Student: The target is the Lj965 prophage protein from Lactobacillus, with this sequence: MYSLKISGTVLNPAPQTMQVAIQDIDAKATRDAQGLLHRDRVATKRKINLSFGALTVSECARILASVKAEFFNVEYLDPETGQNKSGTFYVGDRTAPVYSFVDSVPVWKGLSFDLIEQ

The starting design is a 70-residue minibinder: DDYNRWRIKSITLFPNGDLMVTAVKAGTRAALFMRFKSVESAERAIADNFPDASPEDMARARARLEELAQ

Computed backbone of the complex, before any changes:
Amino acid sequence: MYSLKISGTVLNPAPQTMQVAIQDIDAKATRDAQGLLHRDRVATKRKINLSFGALTVSECARILASVKAEFFNVEYLDPETGQNKSGTFYVGDRTAPVYSFVDSVPVWKGLSFDLIEQ
Amino acid sequence: DDYNRWRIKSITLFPNGDLMVTAVKAGTRAALFMRFKSVESAERAIADNFPDASPEDMARARARLEELAQ
């Protein structure tokens, strides 16, 4: 199922674009005197960039409120398994949305931000 | 080899009629999911966002979009 949840709530509206990057972090990889590889895997971390299309004022406020906490749970589509996974994330950099009028209707455009796994 | 080139992997039709284009960035563990309300908007977005896509990837994506438009 395609859905993005933050703190147990489906994010609505859905992002127009979601980019998931997966990083393996190894503290150390060494070989002993017998040539056997020893590997200290520290973590696998996700970074999720979200971008949104045009948003009403209330939609933008709701999205920003959902990521206001220092840390929060995110459920997302994992590209390696094709299944939803969850983890604890925080917001990285944000792109300020541009306030504009389309046919006299105010909208926000260009909201984007990163979710970074703790 | 086109390190950092996006490779279109799949186009999925959801029950609500939305389409999702999935791409992976060659040589990395990054994936991109793009959501569309129509075949036409997906086709336009693919052309706009993946100018470096191989002719083979583009032909496959176009064929898949034609299949989903039926």

How does it sit on the target?

Tutor: The prediction cannot place it with any confidence. All structures and outcomes here are computed rather than measured, and real binding may differ.

Student: What happens with glycine 27 to arginine, in a binder loop?

Tutor: It is expected to help, and this design becomes the running best. The binder now takes a defined position, its third strand paired with a target strand. Arg27 itself makes no consistent contact with the target, so its contacts do not explain the gain.

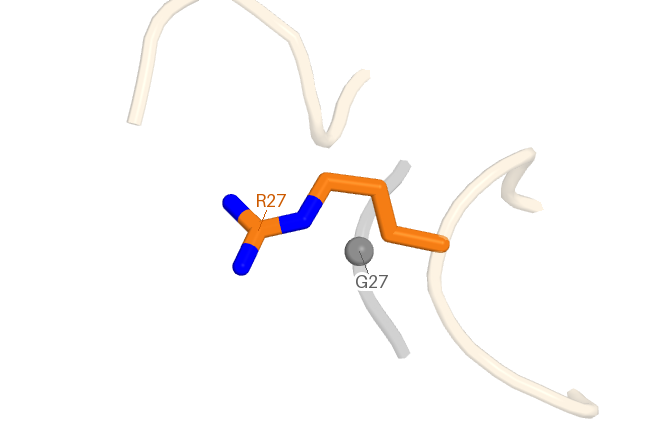
Glycine 27 to arginine, with the old residue gray and the new orange; target residues, blue in close-ups, are too distant to be drawn here. These views use one predicted model apiece and draw its polar contacts as dashes; the description keeps to bonds found in a majority of the models.

Student: Keeping Arg27, what about phenylalanine 33 to glutamine, in the third strand?

Tutor: The predicted effect is strongly negative. Phe33 shares backbone hydrogen bonding with target Met18 and rests against Met18 and Leu77. With glutamine, the binder has no reliable placement, probably because a polar amide suits that greasy patch poorly.

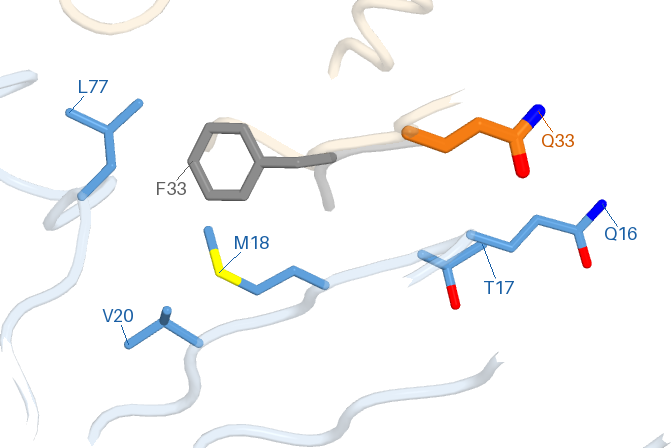
Phenylalanine 33 to glutamine, with target Met18, Val20 and Leu77.

Student: And valine 24 to arginine, in the binder's second strand?

Tutor: That is disfavored by the calculation. Val24 has no lasting contact with the target, yet arginine leaves the docking uncertain. The contacts offer no explanation, though valine suits strands and may support the binder's own fold.

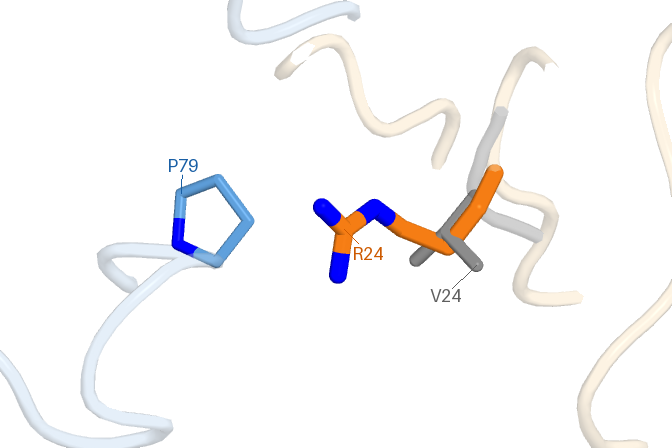
Valine 24 to arginine, with target Pro79.

Student: How does arginine 35 to serine fare, in the third strand?

Tutor: It is predicted to weaken binding greatly. Arg35 lies against target Ala14 and hydrogen bonds with target Gln16, backbone to backbone. Serine could offer the same backbone groups, but the design no longer docks convincingly, suggesting that the long side chain matters.

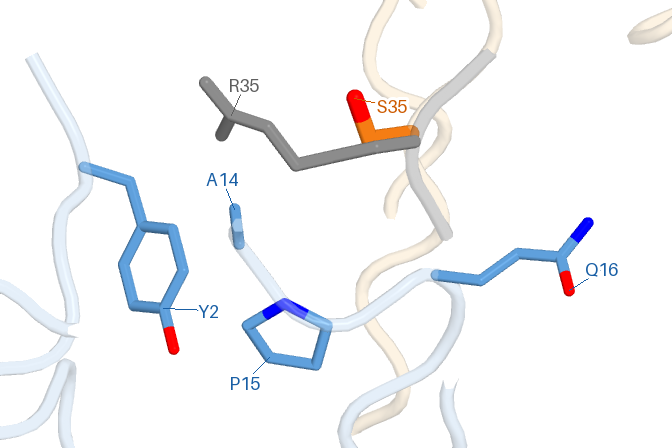
Arginine 35 to serine, overlaid on the earlier pose, with target Tyr2, Ala14, Pro15 and Gln16.

Student: What about arginine 29 to aspartate, in the same strand?

Tutor: This is expected to hurt badly. Arg29 forms salt bridges with target Asp24 and Glu80, and both leans on target Ile22 and pairs with its backbone. Aspartate would bring a negative charge toward those acidic residues, and repulsion may be why no clear arrangement emerges.

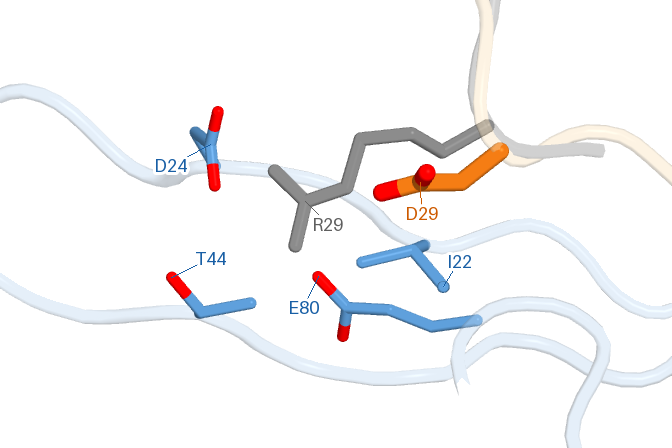
Arginine 29 to aspartate, overlaid on the earlier pose, with target Ile22, Asp24 and Glu80.

Student: What does phenylalanine 33 to alanine do?

Tutor: It is predicted to destabilize the complex severely, leaving the binder's position unresolved. Alanine is nonpolar, but its methyl group is unlikely to cover target Met18 and Leu77 as the ring does. Together with the glutamine result, this suggests the site needs both bulk and hydrophobicity.

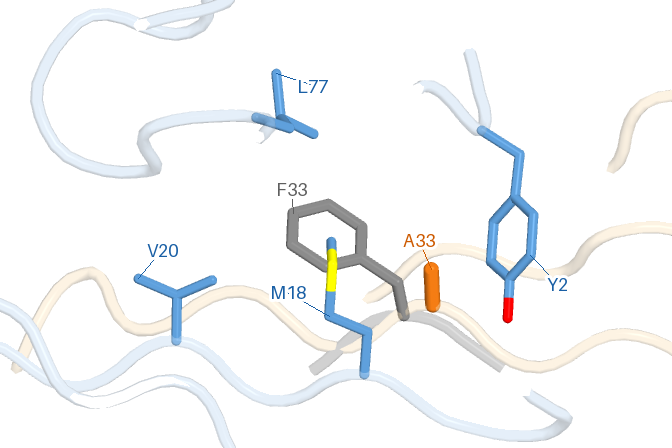
Phenylalanine 33 to alanine, with target Tyr2, Met18, Val20 and Leu77.

Student: And arginine 29 to lysine?

Tutor: The calculation strongly disfavors it and finds no dependable docking. Lysine keeps the positive charge, so charge alone seems insufficient. Arginine's broad guanidinium group can donate hydrogen bonds in several directions, which may let it bridge target Asp24 and Glu80 where lysine's amine cannot.

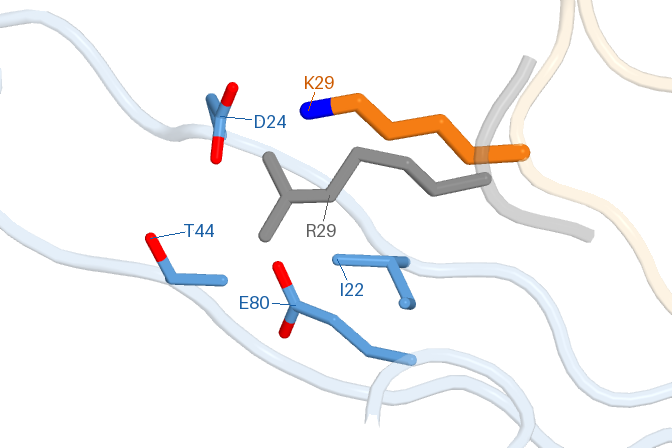
Arginine 29 to lysine, with target Ile22, Asp24 and Glu80.

Student: What comes of leucine 32 to glutamine, also in the third strand?

Tutor: The predicted effect is negative. Leu32 sits against target Gln19, and with glutamine the binder's placement becomes doubtful. Even a polar target residue has a carbon stem, and leucine may fit against it better than another amide does.

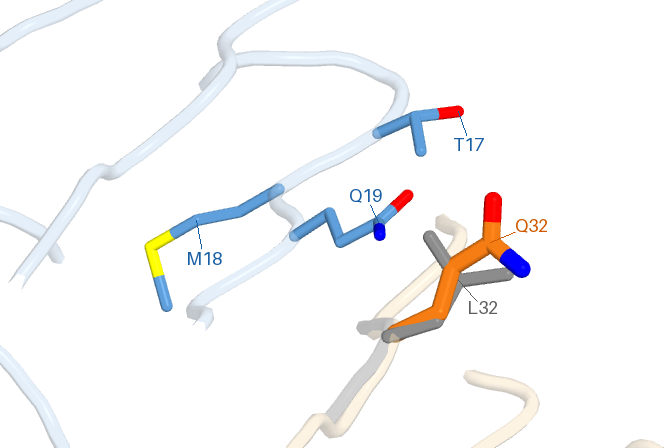
Leucine 32 to glutamine, with target Thr17, Met18 and Gln19.

Student: How about methionine 34 to tyrosine, further along that strand?

Tutor: It is predicted to strengthen binding greatly, and this design becomes the running best. Met34 only grazes target Gln16 and Thr17, whereas Tyr34 settles against Thr17, perhaps because its flat ring offers a broader, firmer surface.

Contacts shift elsewhere too. Binder Asp18 now rests on target Tyr2, while binder Arg27 gains backbone pairing with target Asp24 and a salt bridge to target Asp26. Binder Trp6 and Leu32 come away from target Gln19, and binder Met20 from target Tyr2. The benefit may therefore reflect a wider reseating of the interface.

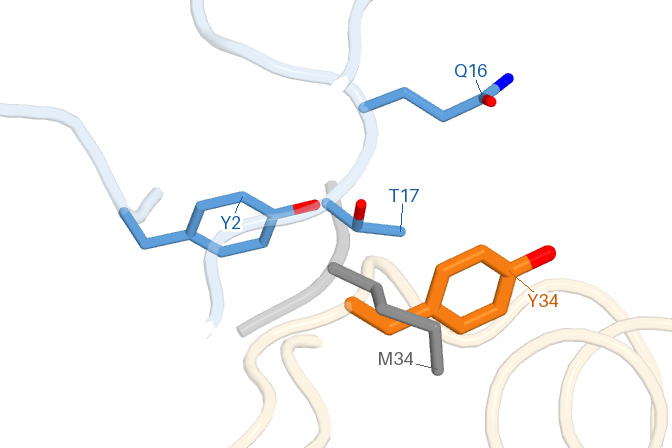
Methionine 34 to tyrosine, with target Tyr2, Gln16 and Thr17.

Student: With Arg27 and Tyr34 carried forward, what about threonine 28 to glycine?

Tutor: That is expected to hurt a great deal. Thr28, at the start of the third strand, only brushes target Ala21, Ile22 and Gln23, yet glycine leaves the binder without a settled position. Such light contacts hardly explain this; glycine's flexibility may loosen the strand.

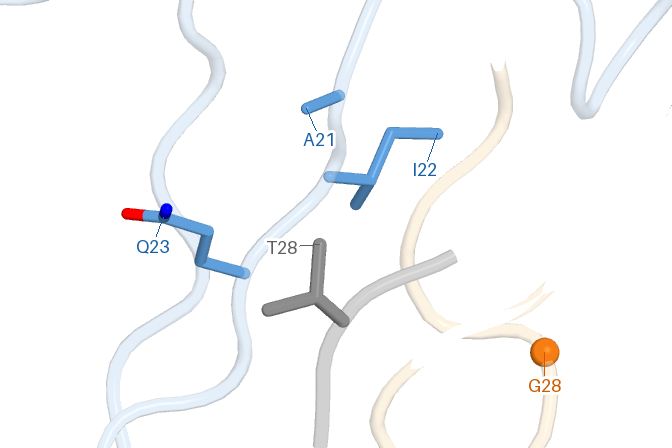
Threonine 28 to glycine, overlaid on the earlier pose, with target Ala21, Ile22 and Gln23.

Student: And tyrosine 34 to lysine?

Tutor: The predicted effect is sharply negative. The ring that lies on target Thr17 is gone, and the complex becomes uncertain. Methionine and lysine are both flexible chains and both trail tyrosine, consistent with a preference for a rigid aromatic surface.

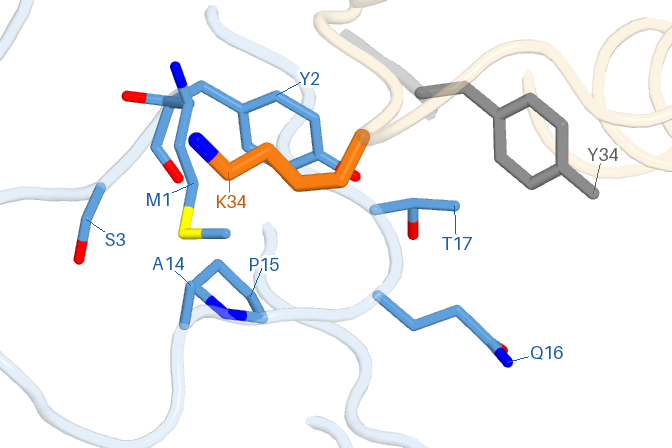
Tyrosine 34 to lysine, overlaid on the earlier pose, with target residues including Tyr2, Gln16 and Thr17.

Student: What happens with alanine 30 to tyrosine, in the third strand?

Tutor: It is heavily disfavored by the calculation. Ala30 nestles against target Gln19 and Ala21, while the tyrosine design has no trustworthy fit. There is probably too little room for a large ring where the strands come together.

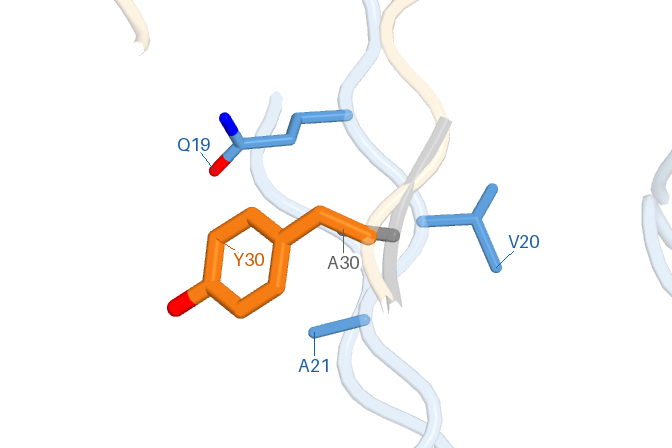
Alanine 30 to tyrosine, with target Gln19, Val20 and Ala21.

Student: How does threonine 28 to aspartate fare?

Tutor: It is predicted to weaken binding substantially, although the binder still docks. Asp28 skims target Ile22 and Gln23 but no longer Ala21, and binder Arg27 loses its backbone hydrogen bonding to target Asp24. Branched threonine favors a strand shape more than aspartate or glycine does, so it may keep this end aligned.

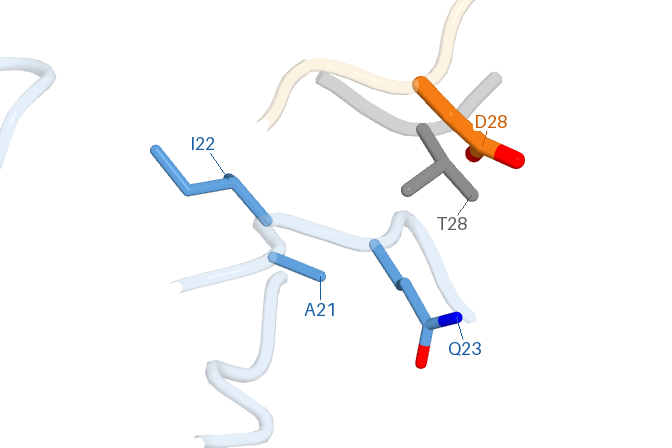
Threonine 28 to aspartate, with target Ala21, Ile22 and Gln23.

Student: What about asparagine 49 to leucine, in the binder's first helix?

Tutor: This edit is predicted to destabilize the complex greatly. Asn49 hydrogen bonds through its backbone to target Gln19, and with leucine the binder cannot be placed reliably. Leucine has the same backbone, so that contact alone does not explain the loss. The polar side chain may help maintain the local shape.

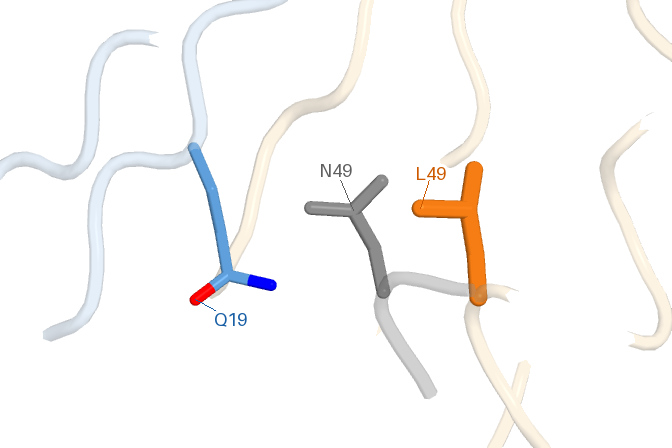
Asparagine 49 to leucine, overlaid on the earlier pose, with target Gln19.

Student: And arginine 35 to proline?

Tutor: The predicted effect is large and negative. In the running best, Arg35 has only glancing contact with target Met1, Tyr2 and Gln16. Proline retains just the touch on Gln16, and binder Asp18 stops resting on target Tyr2. Like serine, proline lacks arginine's reach and charge, and its constrained backbone may also distort the strand.

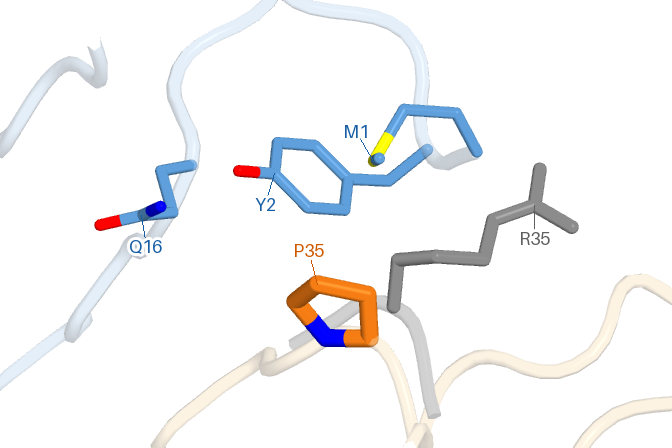
Arginine 35 to proline, with target Met1, Tyr2 and Gln16.

Student: What does arginine 27 to valine do, in the loop?

Tutor: It is expected to hurt severely. Arg27 now pairs with the backbone of target Asp24 and lies along target Asp26, forming a salt bridge with it. Valine cannot make that bridge, and the docking becomes unclear. Since glycine also trails arginine, length and positive charge seem useful here, although arginine's first gain comes without a visible bridge.

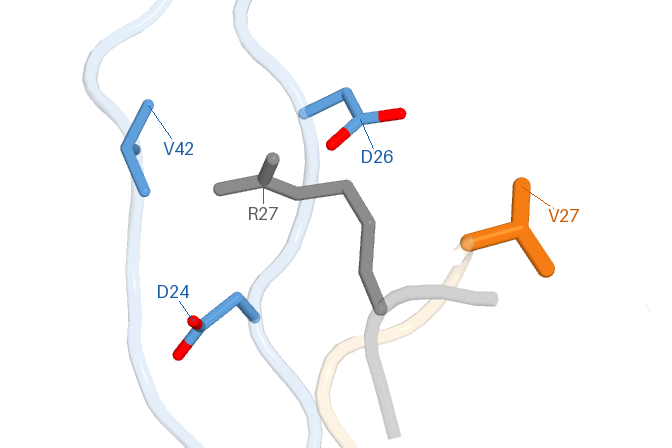
Arginine 27 to valine, overlaid on the earlier pose, with target Asp24, Asp26 and Val42.

Student: Which design is best overall?

Tutor: The one combining glycine 27 to arginine with methionine 34 to tyrosine. The calculation favors it greatly over the start and is confident of its interface. Its sequence is: DDYNRWRIKSITLFPNGDLMVTAVKARTRAALFYRFKSVESAERAIADNFPDASPEDMARARARLEELAQ

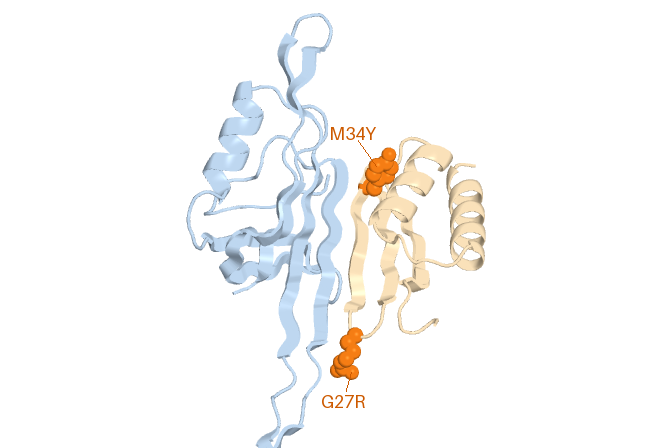
The final complex, with the target pale blue, the binder pale orange and the side chains that differ from the start as orange spheres.

Student: So what does this target want from a binder?

Tutor: The predictions favor a strand that pairs with the target's backbone, joining binder Phe33 to target Met18, Ala31 to Val20 and Arg29 to Ile22, and continuing from the binder's loop Arg27 to target Asp24.

At one end, they favor arginine at binder positions 27 and 29, facing the acidic target residues Asp24, Asp26 and Glu80. At the other, they favor aromatic rings: Phe33 against target Tyr2, Met18 and Leu77, and Tyr34 against target Thr17. In between, the binder does best with strand-forming Thr28, small Ala30 and nonpolar Leu32. Binder Asp18, never varied, hydrogen bonds to the backbone of target Met1 and Tyr2, while binder Asn49 reaches target Gln19.

The predictions argue against replacing those arginines, even with lysine at 29, and against removing the rings, crowding position 30 or introducing poor strand formers. They also favor keeping binder Val24, Thr28 and Arg35, since a residue with little direct contact can still matter to the modelled complex.